The target is a DUF732 domain-containing protein from Mycobacteriaceae.

Target sequence: MTRVFATLALLIGAAITTAPTADADQDSYLKRIEPKMAFLTRTQILTEGQKVCQLIRSGHSSSDAIPMVVEDLNMSVPSAVDLIIAAVVELGC

Starting nanobody, numbered sequentially along its chain: QVQLVESGGGLVQAGGSLRLSCAASGFTRSPYRMAWFRRAPGKEREFVAAIYWVGGRAFYTDSVKGRFTISRDHAKNTVSLQMNSLRPEDTAVYYCAARTRPSTRNPPESFDYWGQGTRVTVSA

The predicted pose of the binder on its target:
């Protein structure tokens, strides 16, 4: 019976923290992924993360973004996965 | 059900221009990629151009690079092909195609949805 109260507390916490600060999310995303992407510009990295989020919001899974990221940035699958994870976690998609 | 409806085909003189349009409807999730293929009389369908629906990056077969431009409009759910500097060898039925599955390849068999085609004839 105590699990219902824990679920309610999580929902309240999530609602309080969901006000987006786009610059802060972008900064944390770049801080996380930029060191791994030495040959890409900051604009390329940010734009691709935003495309990942757009694809997910359009009804695709995060793994559906792998071929797009590989082709867009000419990178390996492991690197594309790193970028996708960073986008999901830090940009909030 | 998904429908793709092409328009904009016709007869044009060599060196002229046409703009093809493809109206998309009935998708439960966004297309992953949309494309134009063409089939000349007596030939197999061949790839012309493709575009990522979300990111907008475009791909072209070599023979049309610099002459054709693929674009998409999210608000109208359309993809377009601007064809400039047309040549008699561009004469074909042009087909709009869409896929919802991710892939890095563009063979015709990987596209799940097809329009009926629109005829383009380029006279000398």

All structures and all gains or losses in binding described here are computed predictions, and none has been checked by experiment.

Round 1. What happens if the binder takes V to Y at position 54 and F to R at position 59, both in CDR2? The starting design has no reliable pose on the target, so neither old residue has contacts we can name.

Result: The pair is predicted to weaken binding. The variant cannot be placed reliably either, so no contact explains the loss. The starting design remains the incumbent, the best so far and the base for the next changes.

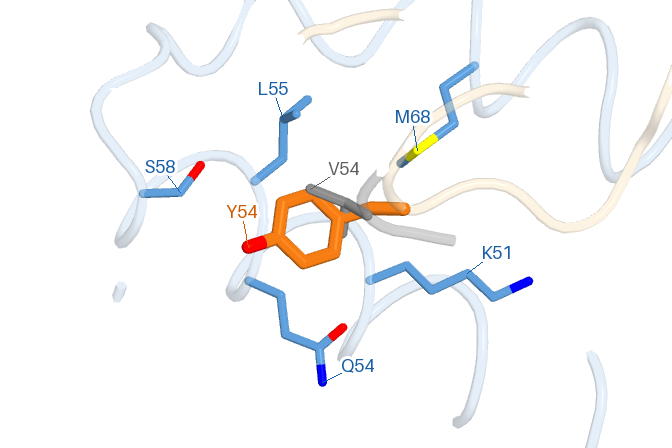
V to Y at position 54, with the old side chain gray, the new one orange, and target K51, Q54, L55, S58 and M68 blue. The close-ups each come from a single predicted structure, whose polar contacts are dashed; a bond that most other predictions lack is treated as absent in the text.

Round 2. How does CDR3 respond to P to H at position 102 and S to Y at position 103, which put aromatic rings in place of compact residues whose partners are unknown?

Result: The variant scores below the incumbent, and its pose is uncertain. Removing proline may loosen the loop, but that is only an inference from general chemistry.

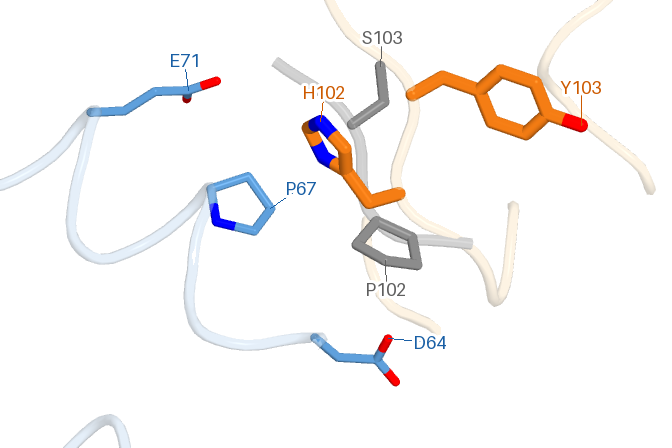
P to H at position 102 and S to Y at position 103, with target D64, P67 and E71.

Round 3. What about R to N at position 57 in CDR2, which removes a positive charge, with T to V at position 104 in CDR3, which trades a hydroxyl for a methyl?

Result: These changes are predicted to diminish binding. With no trustworthy contacts before or after, we cannot tell which is responsible.

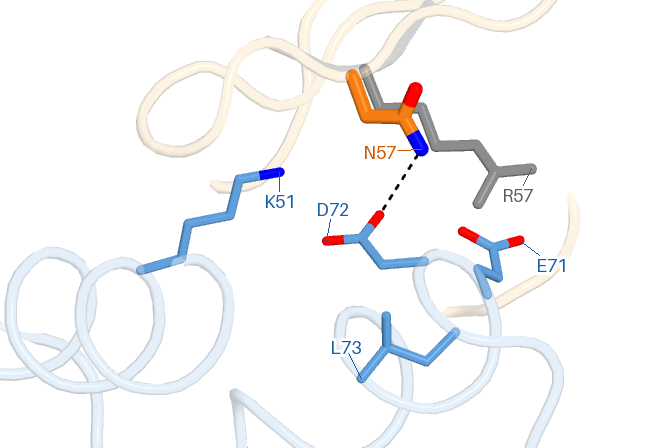
R to N at position 57, with target K51, E71, D72 and L73.

Round 4. Suppose CDR1 becomes more hydrophobic, through R to I at position 29 and Y to F at position 32. Which way does the prediction move?

Result: It scores below the incumbent. Both side chains lose their ability to form hydrogen bonds, but neither design is placed well enough to show whether that matters.

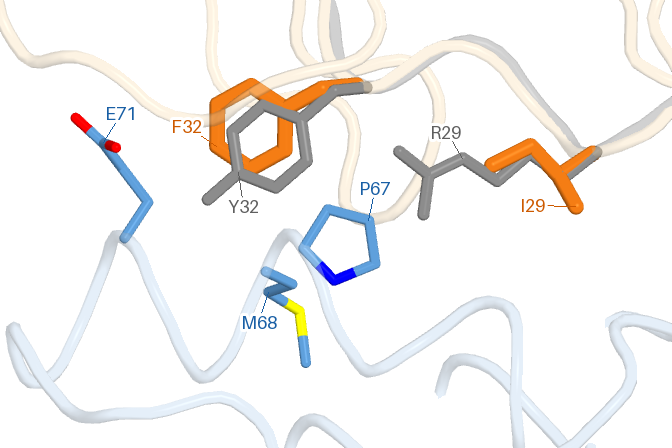
R to I at position 29 and Y to F at position 32, with the old binder laid onto the new pose beside target P67, M68 and E71.

Round 5. Glycine frees a backbone and proline restrains it. What follows from replacing both, with G to D at position 55 in CDR2 and P to Y at position 102 in CDR3?

Result: Binding is predicted to weaken. The pose is still unresolved and offers no explanation.

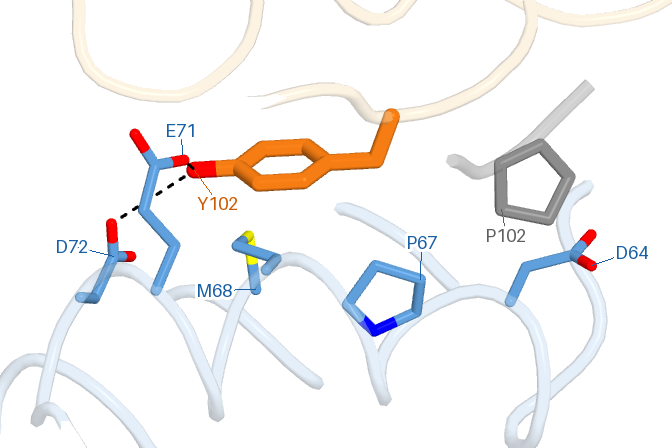
P to Y at position 102, with target D64, P67, M68, E71 and D72.

Round 6. Still on the starting design, what would you expect from S to A at position 30 in CDR1 and R to T at position 99 in CDR3, each a move to a smaller side chain?

Result: The pair is predicted to strengthen binding greatly, and both changes pass into a new incumbent with a well-defined pose. The backbone of binder A30 hydrogen-bonds to the backbone of target S58 and to target H60, while binder T99 makes no lasting contact. Alanine may help CDR1 settle against the target, or losing the long, charged arginine may let CDR3 rearrange. This round cannot separate the two.

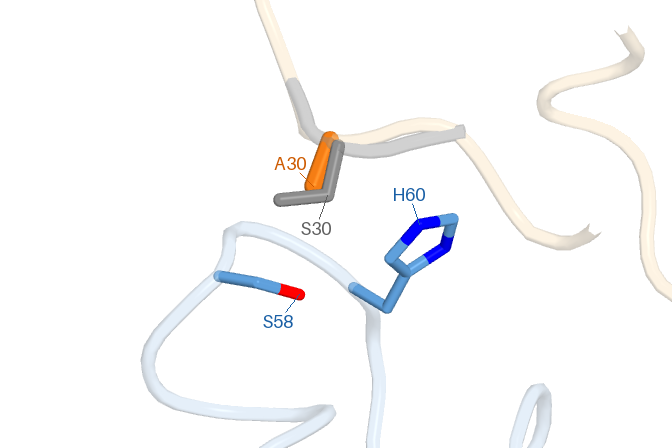
S to A at position 30, with target S58 and H60.

Round 7. What comes of Y to F at position 32 and R to G at position 57? In the incumbent, binder Y32 rests against target L55, H60 and D64 and hydrogen-bonds to the backbone of D64 and M68. Binder R57 lies against target E71 and D72, with a hydrogen bond to the E71 backbone and a salt bridge to D72.

Result: The variant scores far below the incumbent and has no dependable pose. Phenylalanine lacks the hydroxyl and glycine the entire charged side chain, so lost polar contacts at either site could be the cause.

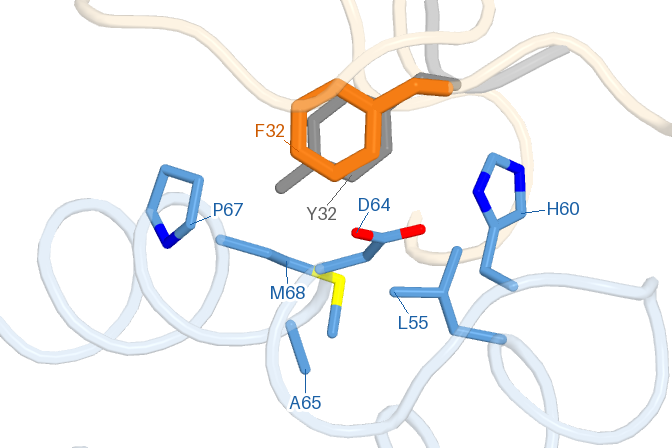
Y to F at position 32, with target L55, H60, D64 and M68.

Round 8. How about R to D at position 29 with Y to H at position 52 in CDR2? Binder R29 touches target G59 and H60, hydrogen-bonds to H60 and forms a salt bridge with D64. Binder Y52 sits against target M68 and E71 and hydrogen-bonds to E71.

Result: The changes are predicted to diminish binding sharply, and the pose becomes uncertain. Aspartate would probably repel target D64, and the shorter histidine may not reach E71 as tyrosine does.

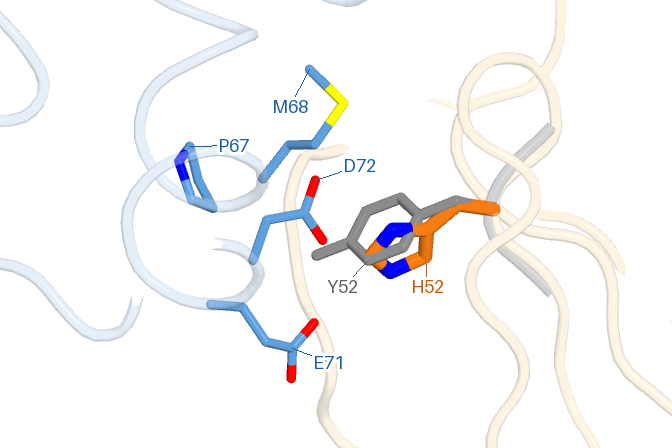
Y to H at position 52, with the variant laid onto the earlier design's pose beside target P67, M68, E71 and D72.

Round 9. What if Y to F at position 32 is paired with S to G at position 103? Binder Y32 has its ring against target L55, H60 and D64 and bonds to the target backbone, whereas binder S103 only grazes target P67.

Result: Predicted binding weakens greatly, and the binder can no longer be placed with confidence. The missing tyrosine hydroxyl, shared with round 7, is a natural suspect, though glycine could also make CDR3 too mobile.

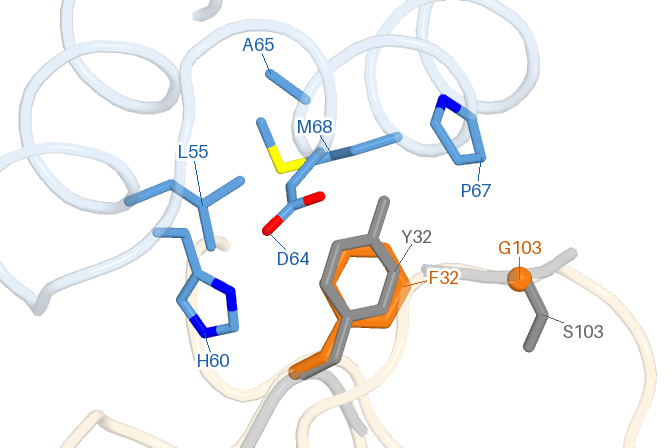
Y to F at position 32 and S to G at position 103, with target L55, H60, D64, P67 and M68.

Round 10. Starting from those same contacts, how does Y to A at position 32 fare alongside S to G at position 103?

Result: This too scores far below the incumbent, without a reliable pose. Alanine gives up the ring as well as the hydroxyl, presumably leaving target L55 and H60 less covered. The glycine's share remains unknown.

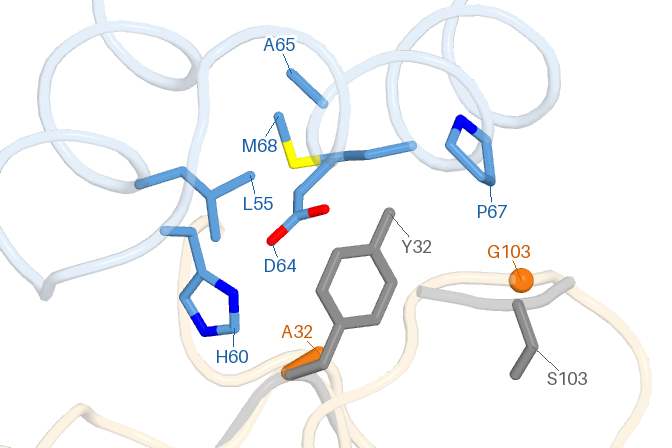
Y to A at position 32 and S to G at position 103, with the variant laid onto the earlier design's pose beside target L55, H60, D64 and P67.

Round 11. Binder V54 nestles against target K51, Q54 and L55, and binder P102 against target D64 and P67. What do V to Y at position 54 and P to K at position 102 do?

Result: They are predicted to weaken binding severely, and no clear pose survives. Lysine might have paired with target D64, but nothing shows that it does. Tyrosine may be too bulky for the valine's place, or CDR3 may depend on proline's rigidity.

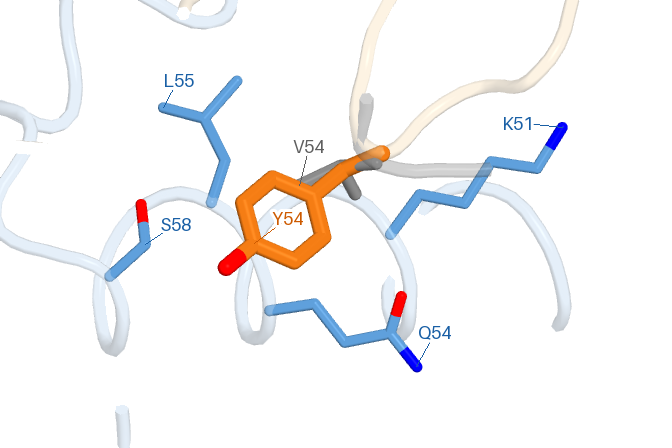
V to Y at position 54, with target K51, Q54, L55 and S58.

Round 12. What is the effect of T to I at position 104 and P to I at position 107, both in CDR3? Binder T104 leans on target P67 and E71, and binder P107 has no persistent contact.

Result: The pair is predicted to boost binding greatly, and the variant becomes the incumbent, carrying both changes forward. Binder I104 still meets target P67 and E71, and I107 gains no steady partner. Isoleucine may better suit the ring of P67 and the nonpolar stretch of E71, while position 107 may act through loop shape. Since the partners are unchanged, the contacts alone do not explain the gain.

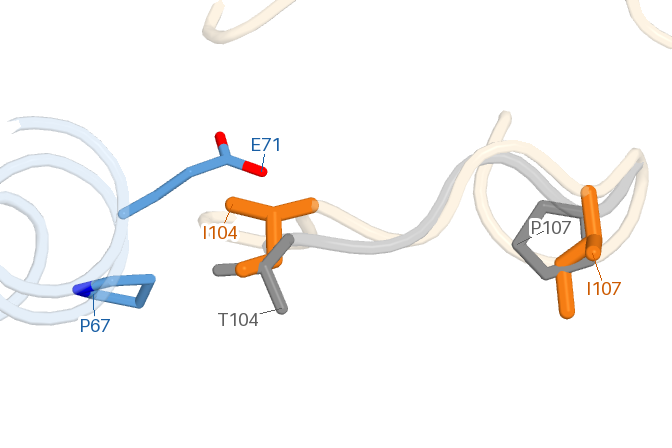
T to I at position 104 and P to I at position 107, with target P67 and E71.

Round 13. Where do Y to F at position 52 and G to N at position 55 lead? Binder Y52 contacts target M68 and hydrogen-bonds to E71, while binder G55 just brushes target K51 and Q54.

Result: The variant scores far below the new incumbent, with its placement in doubt. Phenylalanine cannot make the side-chain hydrogen bond to target E71, and asparagine may disturb a turn that glycine permits.

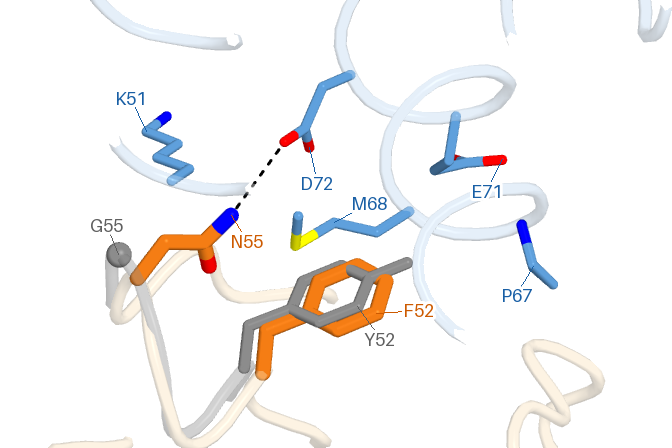
Y to F at position 52 and G to N at position 55, with target K51, M68 and E71.

Round 14. What happens when V to Y at position 54 comes with T to H at position 100 in CDR3? The valine lies against target K51, Q54 and L55, and the threonine makes only glancing contact with target H60.

Result: Binding is predicted to diminish steeply, leaving no credible pose. Every variant with tyrosine at position 54 has lost ground, which suggests crowding against the target helix, although each has carried another change.

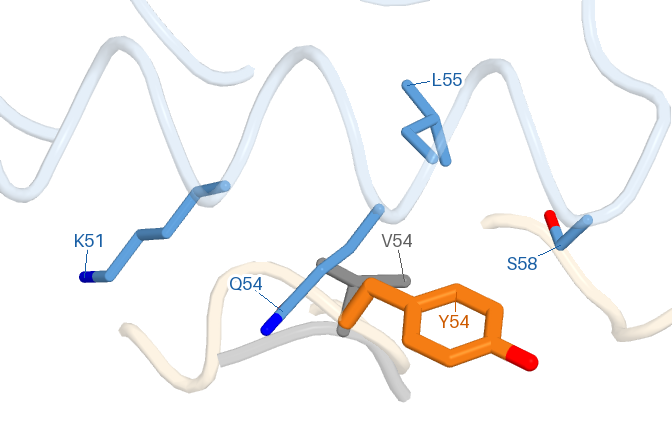
V to Y at position 54, shown beside target K51, Q54, L55 and S58.

Round 15. Consider Y to W at position 52, enlarging the ring that meets target M68 and E71, and V to T at position 54, adding polarity beside target K51, Q54 and L55. How does this compare?

Result: It scores far below the incumbent. Both new residues keep their predecessors' neighbours, but the hydrogen bond from position 52 to target E71 disappears, as does the one from binder R29 to target H60. Touching the same residues is apparently not enough, and threonine's hydroxyl may also be costly to bury near target L55.

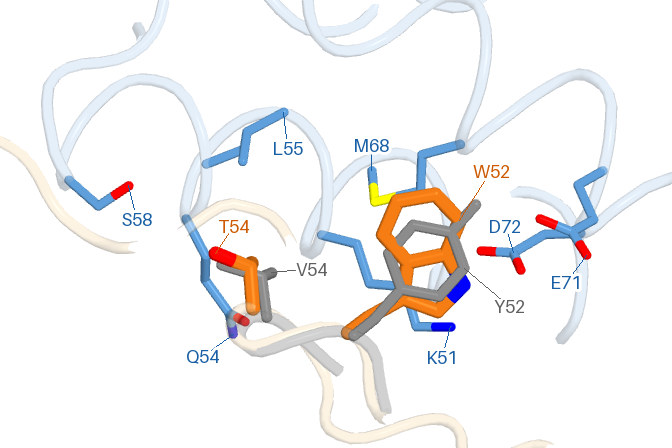
Y to W at position 52 and V to T at position 54, with target K51, Q54, L55, M68 and E71.

Round 16. And Y to A at position 52 with T to V at position 100? The tyrosine covers target M68 and bonds to E71, while the threonine only skims target H60.

Result: The changes are predicted to weaken binding, though less drastically than the previous pair. Binder A52 has no steady contact, and V100 still skims target H60. Binder R29 loses its hydrogen bond to target H60, and binder R57 its packing against target D72. However, binder R33 gains a salt bridge with target E71, perhaps using the vacated space and cushioning the loss.

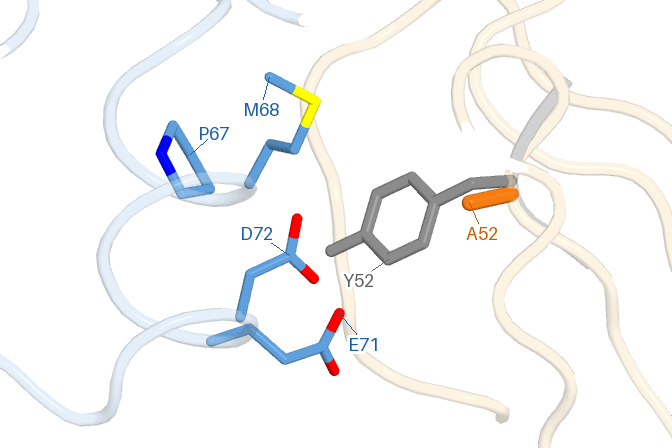
Y to A at position 52, with target P67, M68, E71 and D72.

Round 17. What should we expect from A to T at position 30 and P to F at position 102? Binder A30 bonds through its backbone to target S58 and H60, and binder P102 rests on target D64 and P67.

Result: Predicted binding is greatly diminished, and the pose is no longer dependable. A branched side chain might hinder the close approach of CDR1, or losing proline might reshape CDR3.

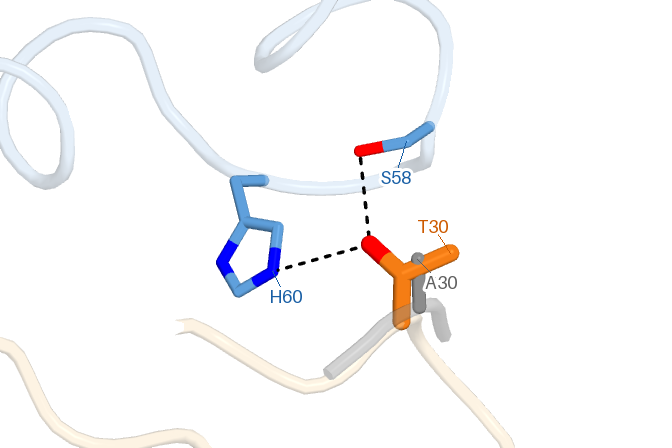
A to T at position 30, with target S58 and H60.

Round 18. How does CDR1 take R to N at position 29 and Y to L at position 32? The arginine engages target G59, H60 and D64, and the tyrosine covers target L55, H60 and D64 while bonding to the backbone of D64 and M68.

Result: The variant scores far below the incumbent. Binder N29 touches target G59 and hydrogen-bonds to its backbone, binder L32 keeps target L55 and H60, and binder V54 now reaches target M68. These contacts probably cannot replace the lost salt bridge and the hydrogen bonds to H60 and the helix backbone.

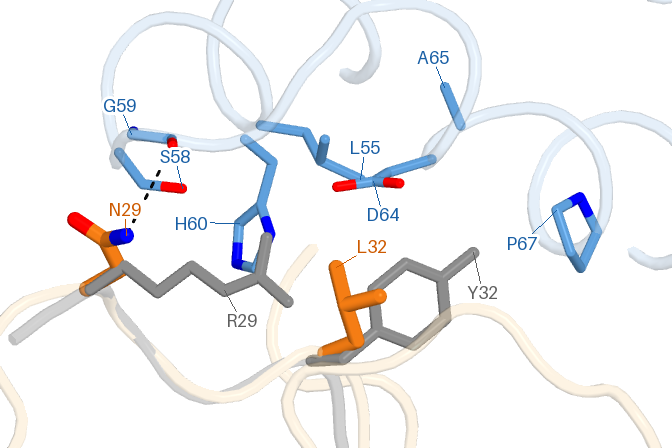
R to N at position 29 and Y to L at position 32, with target L55, G59, H60 and D64.

The best design overall is the incumbent from round 12, which scores far above the start and has a confidently predicted interface. It carries S to A at position 30, R to T at position 99, T to I at position 104 and P to I at position 107.

Final sequence: QVQLVESGGGLVQAGGSLRLSCAASGFTRAPYRMAWFRRAPGKEREFVAAIYWVGGRAFYTDSVKGRFTISRDHAKNTVSLQMNSLRPEDTAVYYCAATTRPSIRNIPESFDYWGQGTRVTVSA

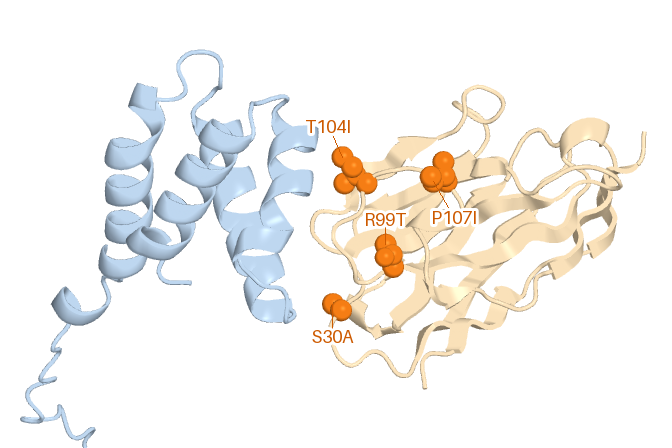
The whole final complex, with the target pale blue, the binder pale orange and the side chains that differ from the start as orange spheres.

So what does this target want from a binder? Every round makes a pair of changes, so preferences at single positions are inferences. In CDR1, the predictions favor a long, positive side chain at position 29 to reach target H60 and D64, and a small alanine at 30, whose backbone meets target S58 and H60. At 32 they favor tyrosine, which offers a ring to target L55 and H60 and a hydroxyl to the helix backbone.

In CDR2, they favor tyrosine at 52 for target M68 and E71, a compact nonpolar valine at 54 for target K51, Q54 and L55, and arginine at 57 to pair with target D72, with binder F59 resting against target E71. In CDR3, they favor proline at 102 and isoleucine at 104 around target P67. Binder T99 and I107 accompany the gains without steady contacts of their own.

The predictions argue against stripping the hydroxyl from binder Y32 or Y52, giving up the positive charge at 29 or 57, adding bulk at 30 or 54, and replacing the proline at 102. What they favor overall is close nonpolar packing on the target's helices, held by tyrosine hydrogen bonds and by arginines facing its acidic residues.